# Shaping a nanobody against UPF0251 protein DRH17_11965

The target is the bacterial UPF0251 protein DRH17_11965.

Target sequence: MVRPQKSRLVKIDPQINYFKPRGVPMIDLEQVQLTVDELEALRLADFLGMSHEEAGKQMGVSRATFGRIIEQARKTVADALIHGKAISVDGGNYKRVDPTANRPFLCDHCQCRWEEPPGTGRPQKCPSCSHQEFHRVGEKG

Starting nanobody, numbered sequentially along the chain: QVQLQESGGGLVQAGGSLRLSCAASGSIDSNYVWTWYRQAPGKQREWVATMESDGDIIYASSVEGRFTLSRDNAKNTVYLQMNSLKPEDTAVYYCNLHTRRGNYWGQGTQVTVSS

Here is the predicted structure of the unmutated complex.
């Protein structure tokens, strides 16, 4: 069986994408890169308190893959905080979930695909087979 | 200062329904995140569902399809409609509101699902 196509789904839209320590001259300022998917992982696991399994589902990745992303994210932030480095938020392998766009879903039972308008919450059931086993997917790349 | 009051918990038989409410007193700006958590005895607190100010809602896989989160903006209240309840849903349910000005918790409401 072919695994479903997976992308790192990211809802966060970081309007502030650069963080720097005070009192470090620019010539001495090192920086770390925190990718956008790593920032999303921090939001899901550390801000919202999701398990790695749940956060993985939200990002469209396996629990194991999420674990690697969050571990790297945590190490990157810790390095910056401990050693006084700037954090630049950019890059990564992700597809952004636009909050103003329709939300695509895939039924796990019948493989039906459909979309819901933004702000309408989780659908009650698959519109084709009425089963409740479905999940949000990223847009086709 | 915001205070949260949960209500609607109680004892219900498996397969039944309950509706939890979380009402916020005080002023809430437009940029907020509502989250329900639950904690069963002897277990870690578990994330249940989140609603952001734009109405986007996400659910834990264990409750997806059975629980529905909704909001009444005029009353600064969120609701968790819990259907098809199972004994494993037994827990104290906590409402959390994160705003730009603070992070607020309710005192919790007990939900007990008997088989």

All structures and binding outcomes described here are computed predictions, not measurements.

## 1. T35->F/D56->P

Once T35->F/D56->P is made, the predicted interaction with the target is severely undermined. In the starting binder, T35 of CDR1 grazes target L48, and D56 of CDR2 forms salt bridges with target K11 and R136. The variant cannot be placed reliably. Phenylalanine adds bulk, while proline removes a charge and restricts the backbone, so either could be responsible. The starting design remains the parent sequence.

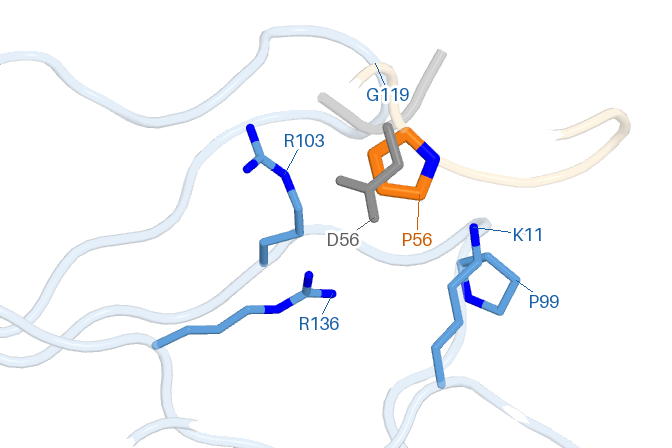
D56->P, with the old side chain in gray, the new one in orange, and target residues including K11, P99 and R136 in blue. In every panel, a dashed line is a polar contact in that particular model; the text counts only contacts that most of the models share.

## 2. H98->G

As a variant of the parent sequence, H98->G is predicted to be a much weaker binder. H98 in the binder's CDR3 rests against target F47, and with glycine there no dependable complex emerges. Losing the ring contact is a likely cause, although a more flexible backbone may contribute. Histidine stays.

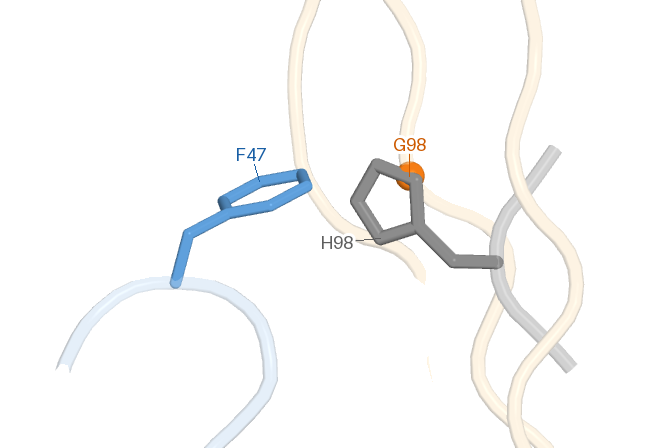
H98->G beside target F47.

## 3. D56->R

Under the D56->R variant, interaction with the target is expected to be favoured. Arginine gives up the salt bridges to target K11 and R136 and lies against target K11 and P99. The binder shifts: its I58 reaches target K11, and its Y59 backbone hydrogen-bonds to target Q58. Binder E52 loses its salt bridge to K11, and binder E64 its packing against target R122.

An acid is evidently dispensable at position 56, where a longer side chain able to pack may matter more. This design becomes the parent sequence.

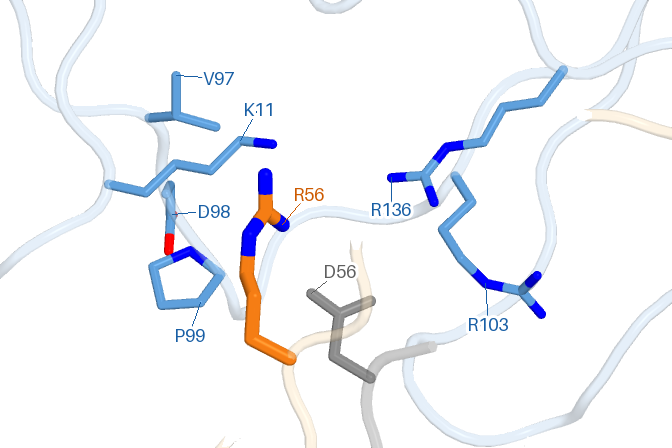
D56->R among target K11, V97, D98, P99 and R136.

## 4. T50->R

Swapped into the parent sequence, T50->R greatly impairs predicted binding. The small CDR2 threonine sits against target L48, whereas the arginine variant finds no convincing placement. A long, charged side chain is probably hard to accommodate beside this leucine, and T50 is retained.

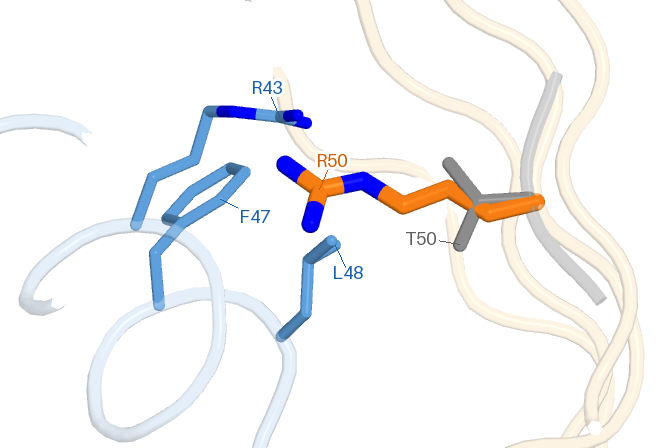
T50->R laid onto the earlier design's pose, with target R43, F47 and L48.

## 5. I58->H/H98->L

Once I58->H/H98->L is introduced, the modelled interaction is greatly weakened. In the parent, CDR2 residue I58 contacts target K11 and binder H98 contacts target F47; the variant's position is too uncertain to assign new contacts. One swap makes an aliphatic site more polar and the other removes a flat ring, but their effects cannot be separated. Neither is kept.

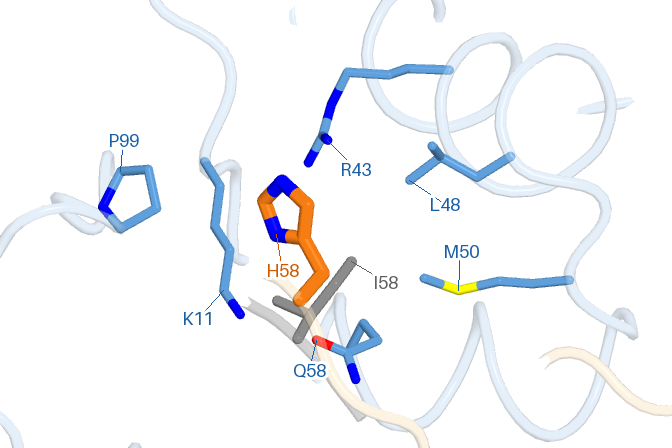
I58->H with target K11, L48, M50 and Q58.

## 6. Y59->S/H98->Q

As a variant of the parent sequence, Y59->S/H98->Q is a weaker binder in the prediction. Although the binder moves, its CDR2 residue 59 keeps the backbone hydrogen bond to target Q58, and its Q98 still meets target F47. The contacts alone do not explain the decline. Both swaps are dropped.

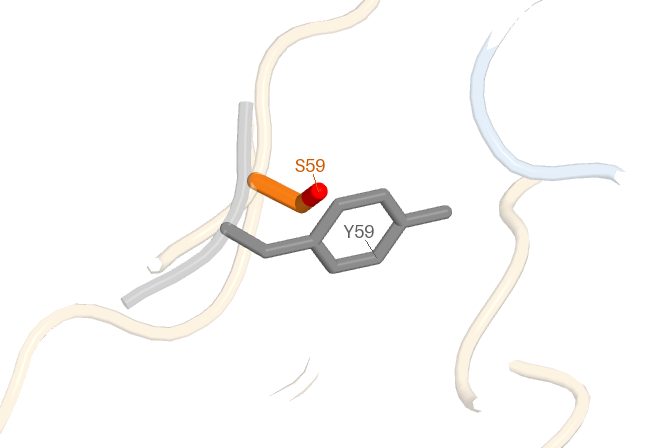
Y59->S, with no target residue near enough to be drawn.

## 7. V33->Y/R56->E

With V33->Y/R56->E, interaction with the target is predicted to be favoured. In CDR1, V33 packs only against target F47, while tyrosine covers both F47 and L48 and hydrogen-bonds to target R43. Binder E56 loses arginine's contact with target P99 but stays against K11, now with a salt bridge. As the pose adjusts, binder E52 gains packing and a salt bridge with K11, while binder I58 leaves K11 and the Y59 backbone bond to target Q58 disappears.

Tyrosine seems suited to a hydrophobic patch with a polar edge, and glutamate to a neighbouring lysine, but this design cannot divide the credit. Both swaps enter the parent sequence.

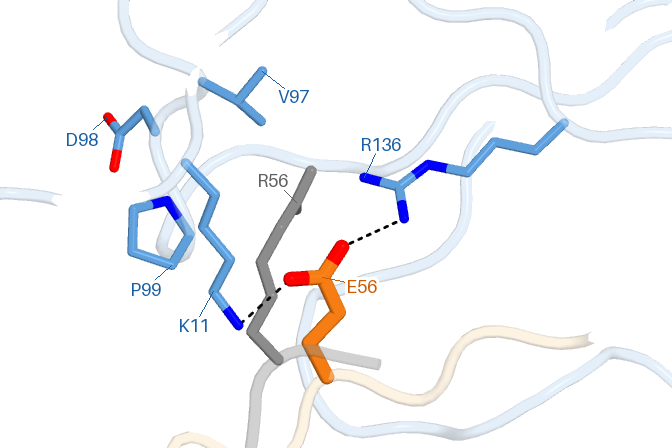
R56->E near target K11, V97, P99 and R136.

## 8. T50->Y/I57->N

Placed in the parent sequence, T50->Y/I57->N impairs computed binding. Binder T50 only brushes target L48, whereas tyrosine presses against L48 and M50. Position 57, also in CDR2, has no lasting target contact in either form. Meanwhile target K11 loses its salt bridge with binder E52 and its packing with both E52 and E56. The added hydrophobic contact may not repay that disruption, and the pair is rejected.

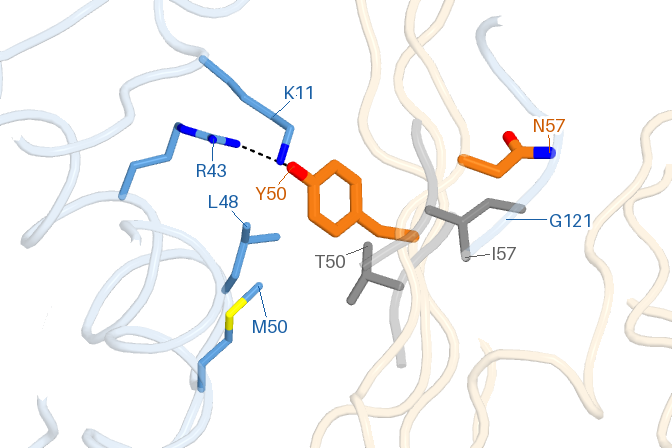
T50->Y/I57->N with target K11, R43, L48 and M50.

## 9. Y33->L/Y59->N

Once Y33->L/Y59->N is made, the predicted interaction is sharply undermined. Leucine keeps tyrosine's contact with target F47, but loses L48 and the hydrogen bond to R43. Binder residue 59 skims target E54 before and after, and binder E56 stops packing against target K11. The contacts suggest position 33 as the cause without isolating it. The parent sequence stands.

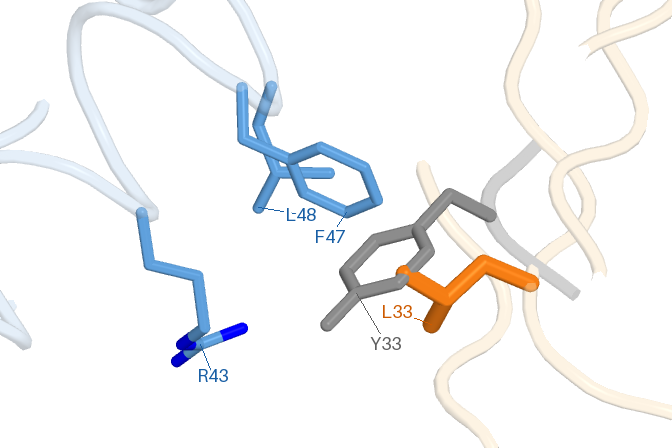
Y33->L facing target R43, F47 and L48.

## 10. I58->M

As a variant of the parent sequence, I58->M is expected to be about as effective a binder. Isoleucine lies at the fringe of target M50 and Q58, and methionine settles more fully against M50. The closer contact brings no clear benefit, suggesting that either hydrophobic side chain serves here. I58 is retained.

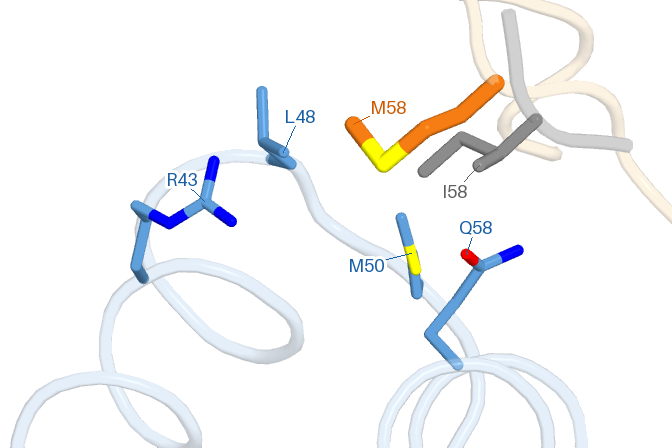
I58->M near target L48, M50 and Q58.

## 11. E52->G

Under the E52->G variant, the modelled interaction is strongly disfavoured. This CDR2 glutamate lies against target K11 and forms salt bridges with K11 and R43, while glycine makes no persistent contact. Binder Y33 and Y37 also lose their packing against target L48, as does binder E56 against K11. New contacts from binder T50 to target L48 and binder Y59 to target G119 do not compensate. E52 appears to anchor the surrounding interface, and it stays.

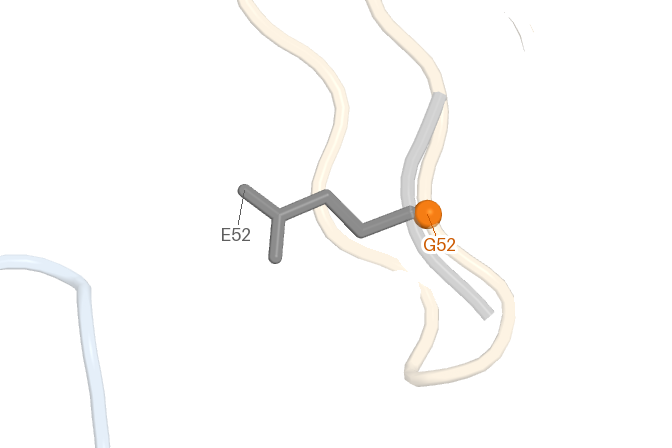
E52->G with the old binder laid onto the new pose and no target residue close enough to draw.

## 12. Y33->F

Swapped into the parent sequence, Y33->F reduces predicted binding. Phenylalanine still covers target F47 and L48 but cannot make the hydrogen bond to target R43. Since the residues differ only by a hydroxyl, that group appears to contribute beyond the ring's packing. Tyrosine is kept.

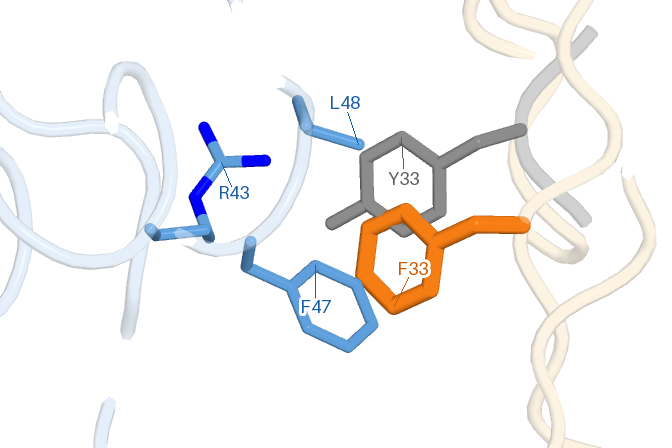
Y33->F beside target R43, F47 and L48.

## 13. E52->Y

Once E52->Y is made, the computed interaction deteriorates greatly, and no trustworthy bound arrangement remains. Tyrosine is larger than glutamate and lacks the charge that pairs with target K11 and R43. With both a tiny and a bulky neutral replacement faring badly, the carboxylate is probably what this site needs. The parent keeps E52.

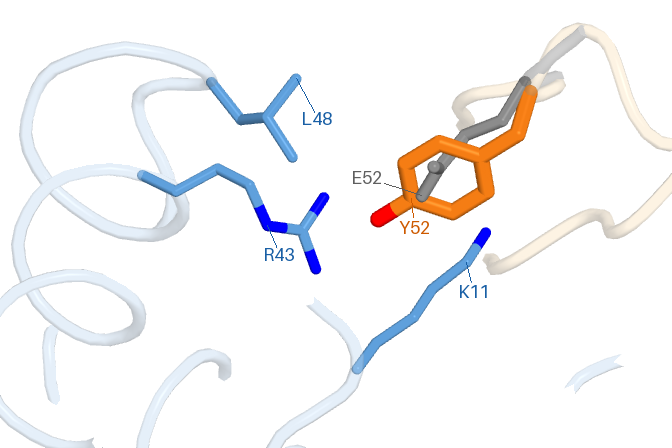
E52->Y laid onto the earlier design's pose, with target K11, R43 and L48.

## 14. Y33->V/I58->L

As a variant of the parent sequence, Y33->V/I58->L is predicted to bind far more weakly. Valine loses the hydrogen bond to target R43 and only grazes F47 and L48. Leucine, like the isoleucine it replaces, lightly touches target M50 and Q58, and also brushes L48. Binder S61 gains packing against target K57, but binder E52 disengages from target K11. The shortened residue 33 is a plausible cause, though the swaps act together here. Neither is adopted.

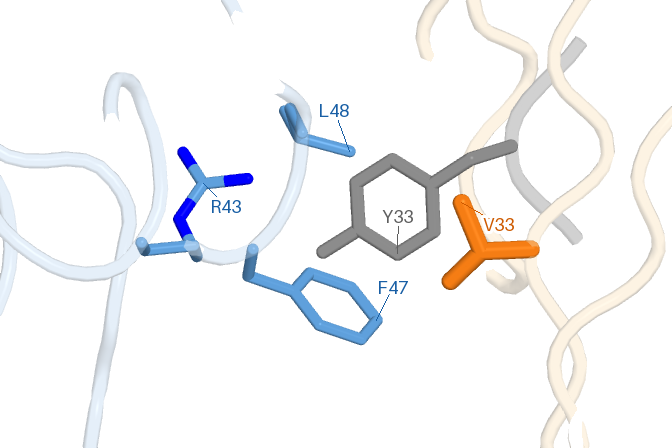
Y33->V with target R43, F47 and L48.

## 15. Y33->W

Under the Y33->W variant, interaction is expected to be heavily disfavoured. Tryptophan preserves packing against target F47 and L48 but lacks the hydrogen bond to R43. Phenylalanine loses the same bond at a lower cost, so the contacts leave the extra penalty unexplained; the broader indole may fit less comfortably. Y33 remains.

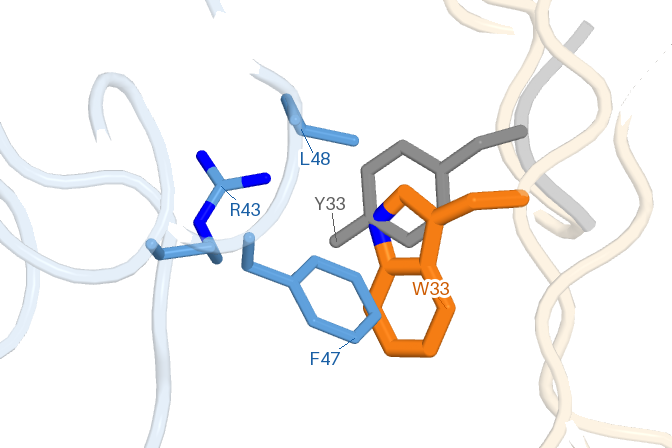
Y33->W against target R43, F47 and L48.

## 16. Y33->V

Swapped alone into the parent sequence, Y33->V severely impairs modelled binding. Valine holds target F47 but loses the L48 packing and the R43 hydrogen bond. The binder shifts, and its E52 gives up both packing and the salt bridge with target K11. This reversion isolates tyrosine's value in the presence of E56, and suggests that it also helps position CDR2. The parent is unchanged.

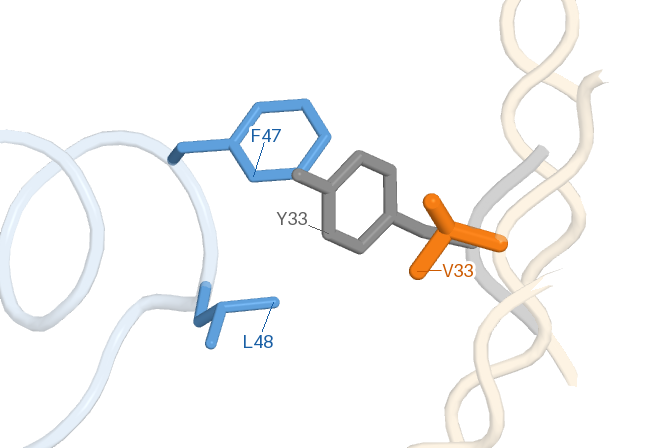
Y33->V with the old binder laid onto the new pose, showing target F47 and L48.

## 17. E56->Y/Y59->N

Once E56->Y/Y59->N is made, the predicted interaction is strengthened. Tyrosine surrenders glutamate's salt bridge to target K11, yet still lies against that lysine and extends onto target V97 and P99. Binder N59 remains peripheral, grazing target Q58 as well as E54.

A ring spanning valine, proline and the lysine's hydrocarbon stem is the likelier source of the gain, consistent with the earlier benefit of arginine over aspartate, although neither swap is tested alone. Both pass into the parent sequence.

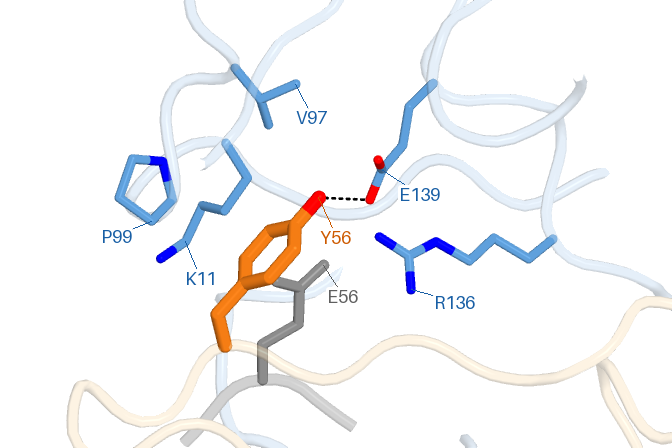
E56->Y among target K11, V97, P99 and R136.

## 18. I58->L

As a variant of the parent sequence, I58->L is predicted to be a roughly equal binder. In this parent, I58 sits against target M50 and Q58; leucine makes lighter contacts spread over target L44, L48, M50 and Q58. As with methionine, the site seems tolerant of a different hydrophobic shape. I58 is kept.

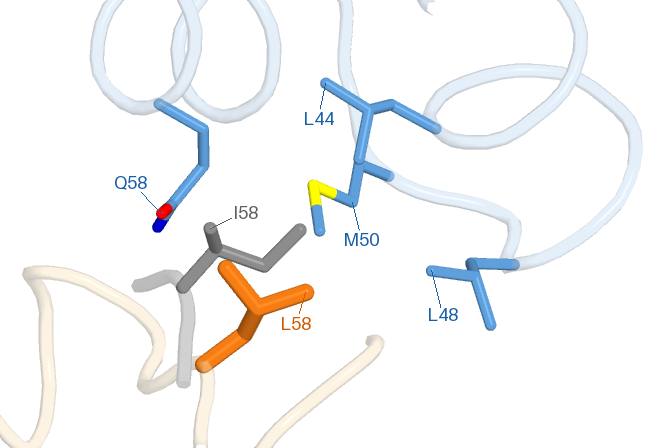
I58->L near target L44, L48, M50 and Q58.

## What the target asks of a binder

Design 17 is the best overall. It differs from the start by V33->Y/D56->Y/Y59->N, has a confidently modelled interface, and is predicted to bind far better.

Final sequence: QVQLQESGGGLVQAGGSLRLSCAASGSIDSNYYWTWYRQAPGKQREWVATMESDGYIINASSVEGRFTLSRDNAKNTVYLQMNSLKPEDTAVYYCNLHTRRGNYWGQGTQVTVSS

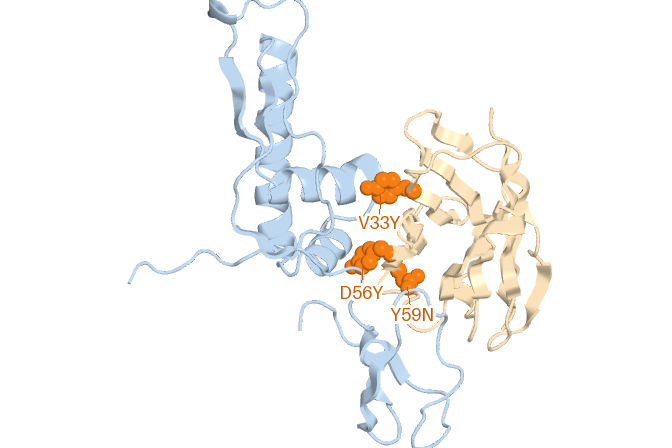
The whole final complex, with the target in pale blue, the binder in pale orange, and side chains that differ from the start as orange spheres.

The predictions favour a binder that surrounds target F47 and L48 with rings. Binder Y33 contacts both, H98 meets F47, and framework Y37 rests on L48 and hydrogen-bonds to its backbone. At position 33, tyrosine is preferred to phenylalanine and strongly preferred to valine or tryptophan. Its hydroxyl appears useful, although its contact with target R43 is modelled as packing in the final complex and as a hydrogen bond earlier. Every design that replaces H98 fares worse, but only glycine is tested alone.

Charge appears most valuable at binder position 52, where glutamate bridges target K11 and R43, with binder D54 also pairing with K11. Position 56 needs no acid, and the favoured design uses tyrosine there to cover target K11, V97 and P99. Binder position 58 accepts isoleucine, leucine or methionine beside target M50. The framework adds contacts that no swap probes, including W47 with target M50 and S61 with target E54 and K57.

The predictions argue against removing the acid at binder position 52 or replacing Y33 or H98. They also discourage enlarging T50, since arginine alone and tyrosine in a paired swap both fare worse than the small threonine beside target L48.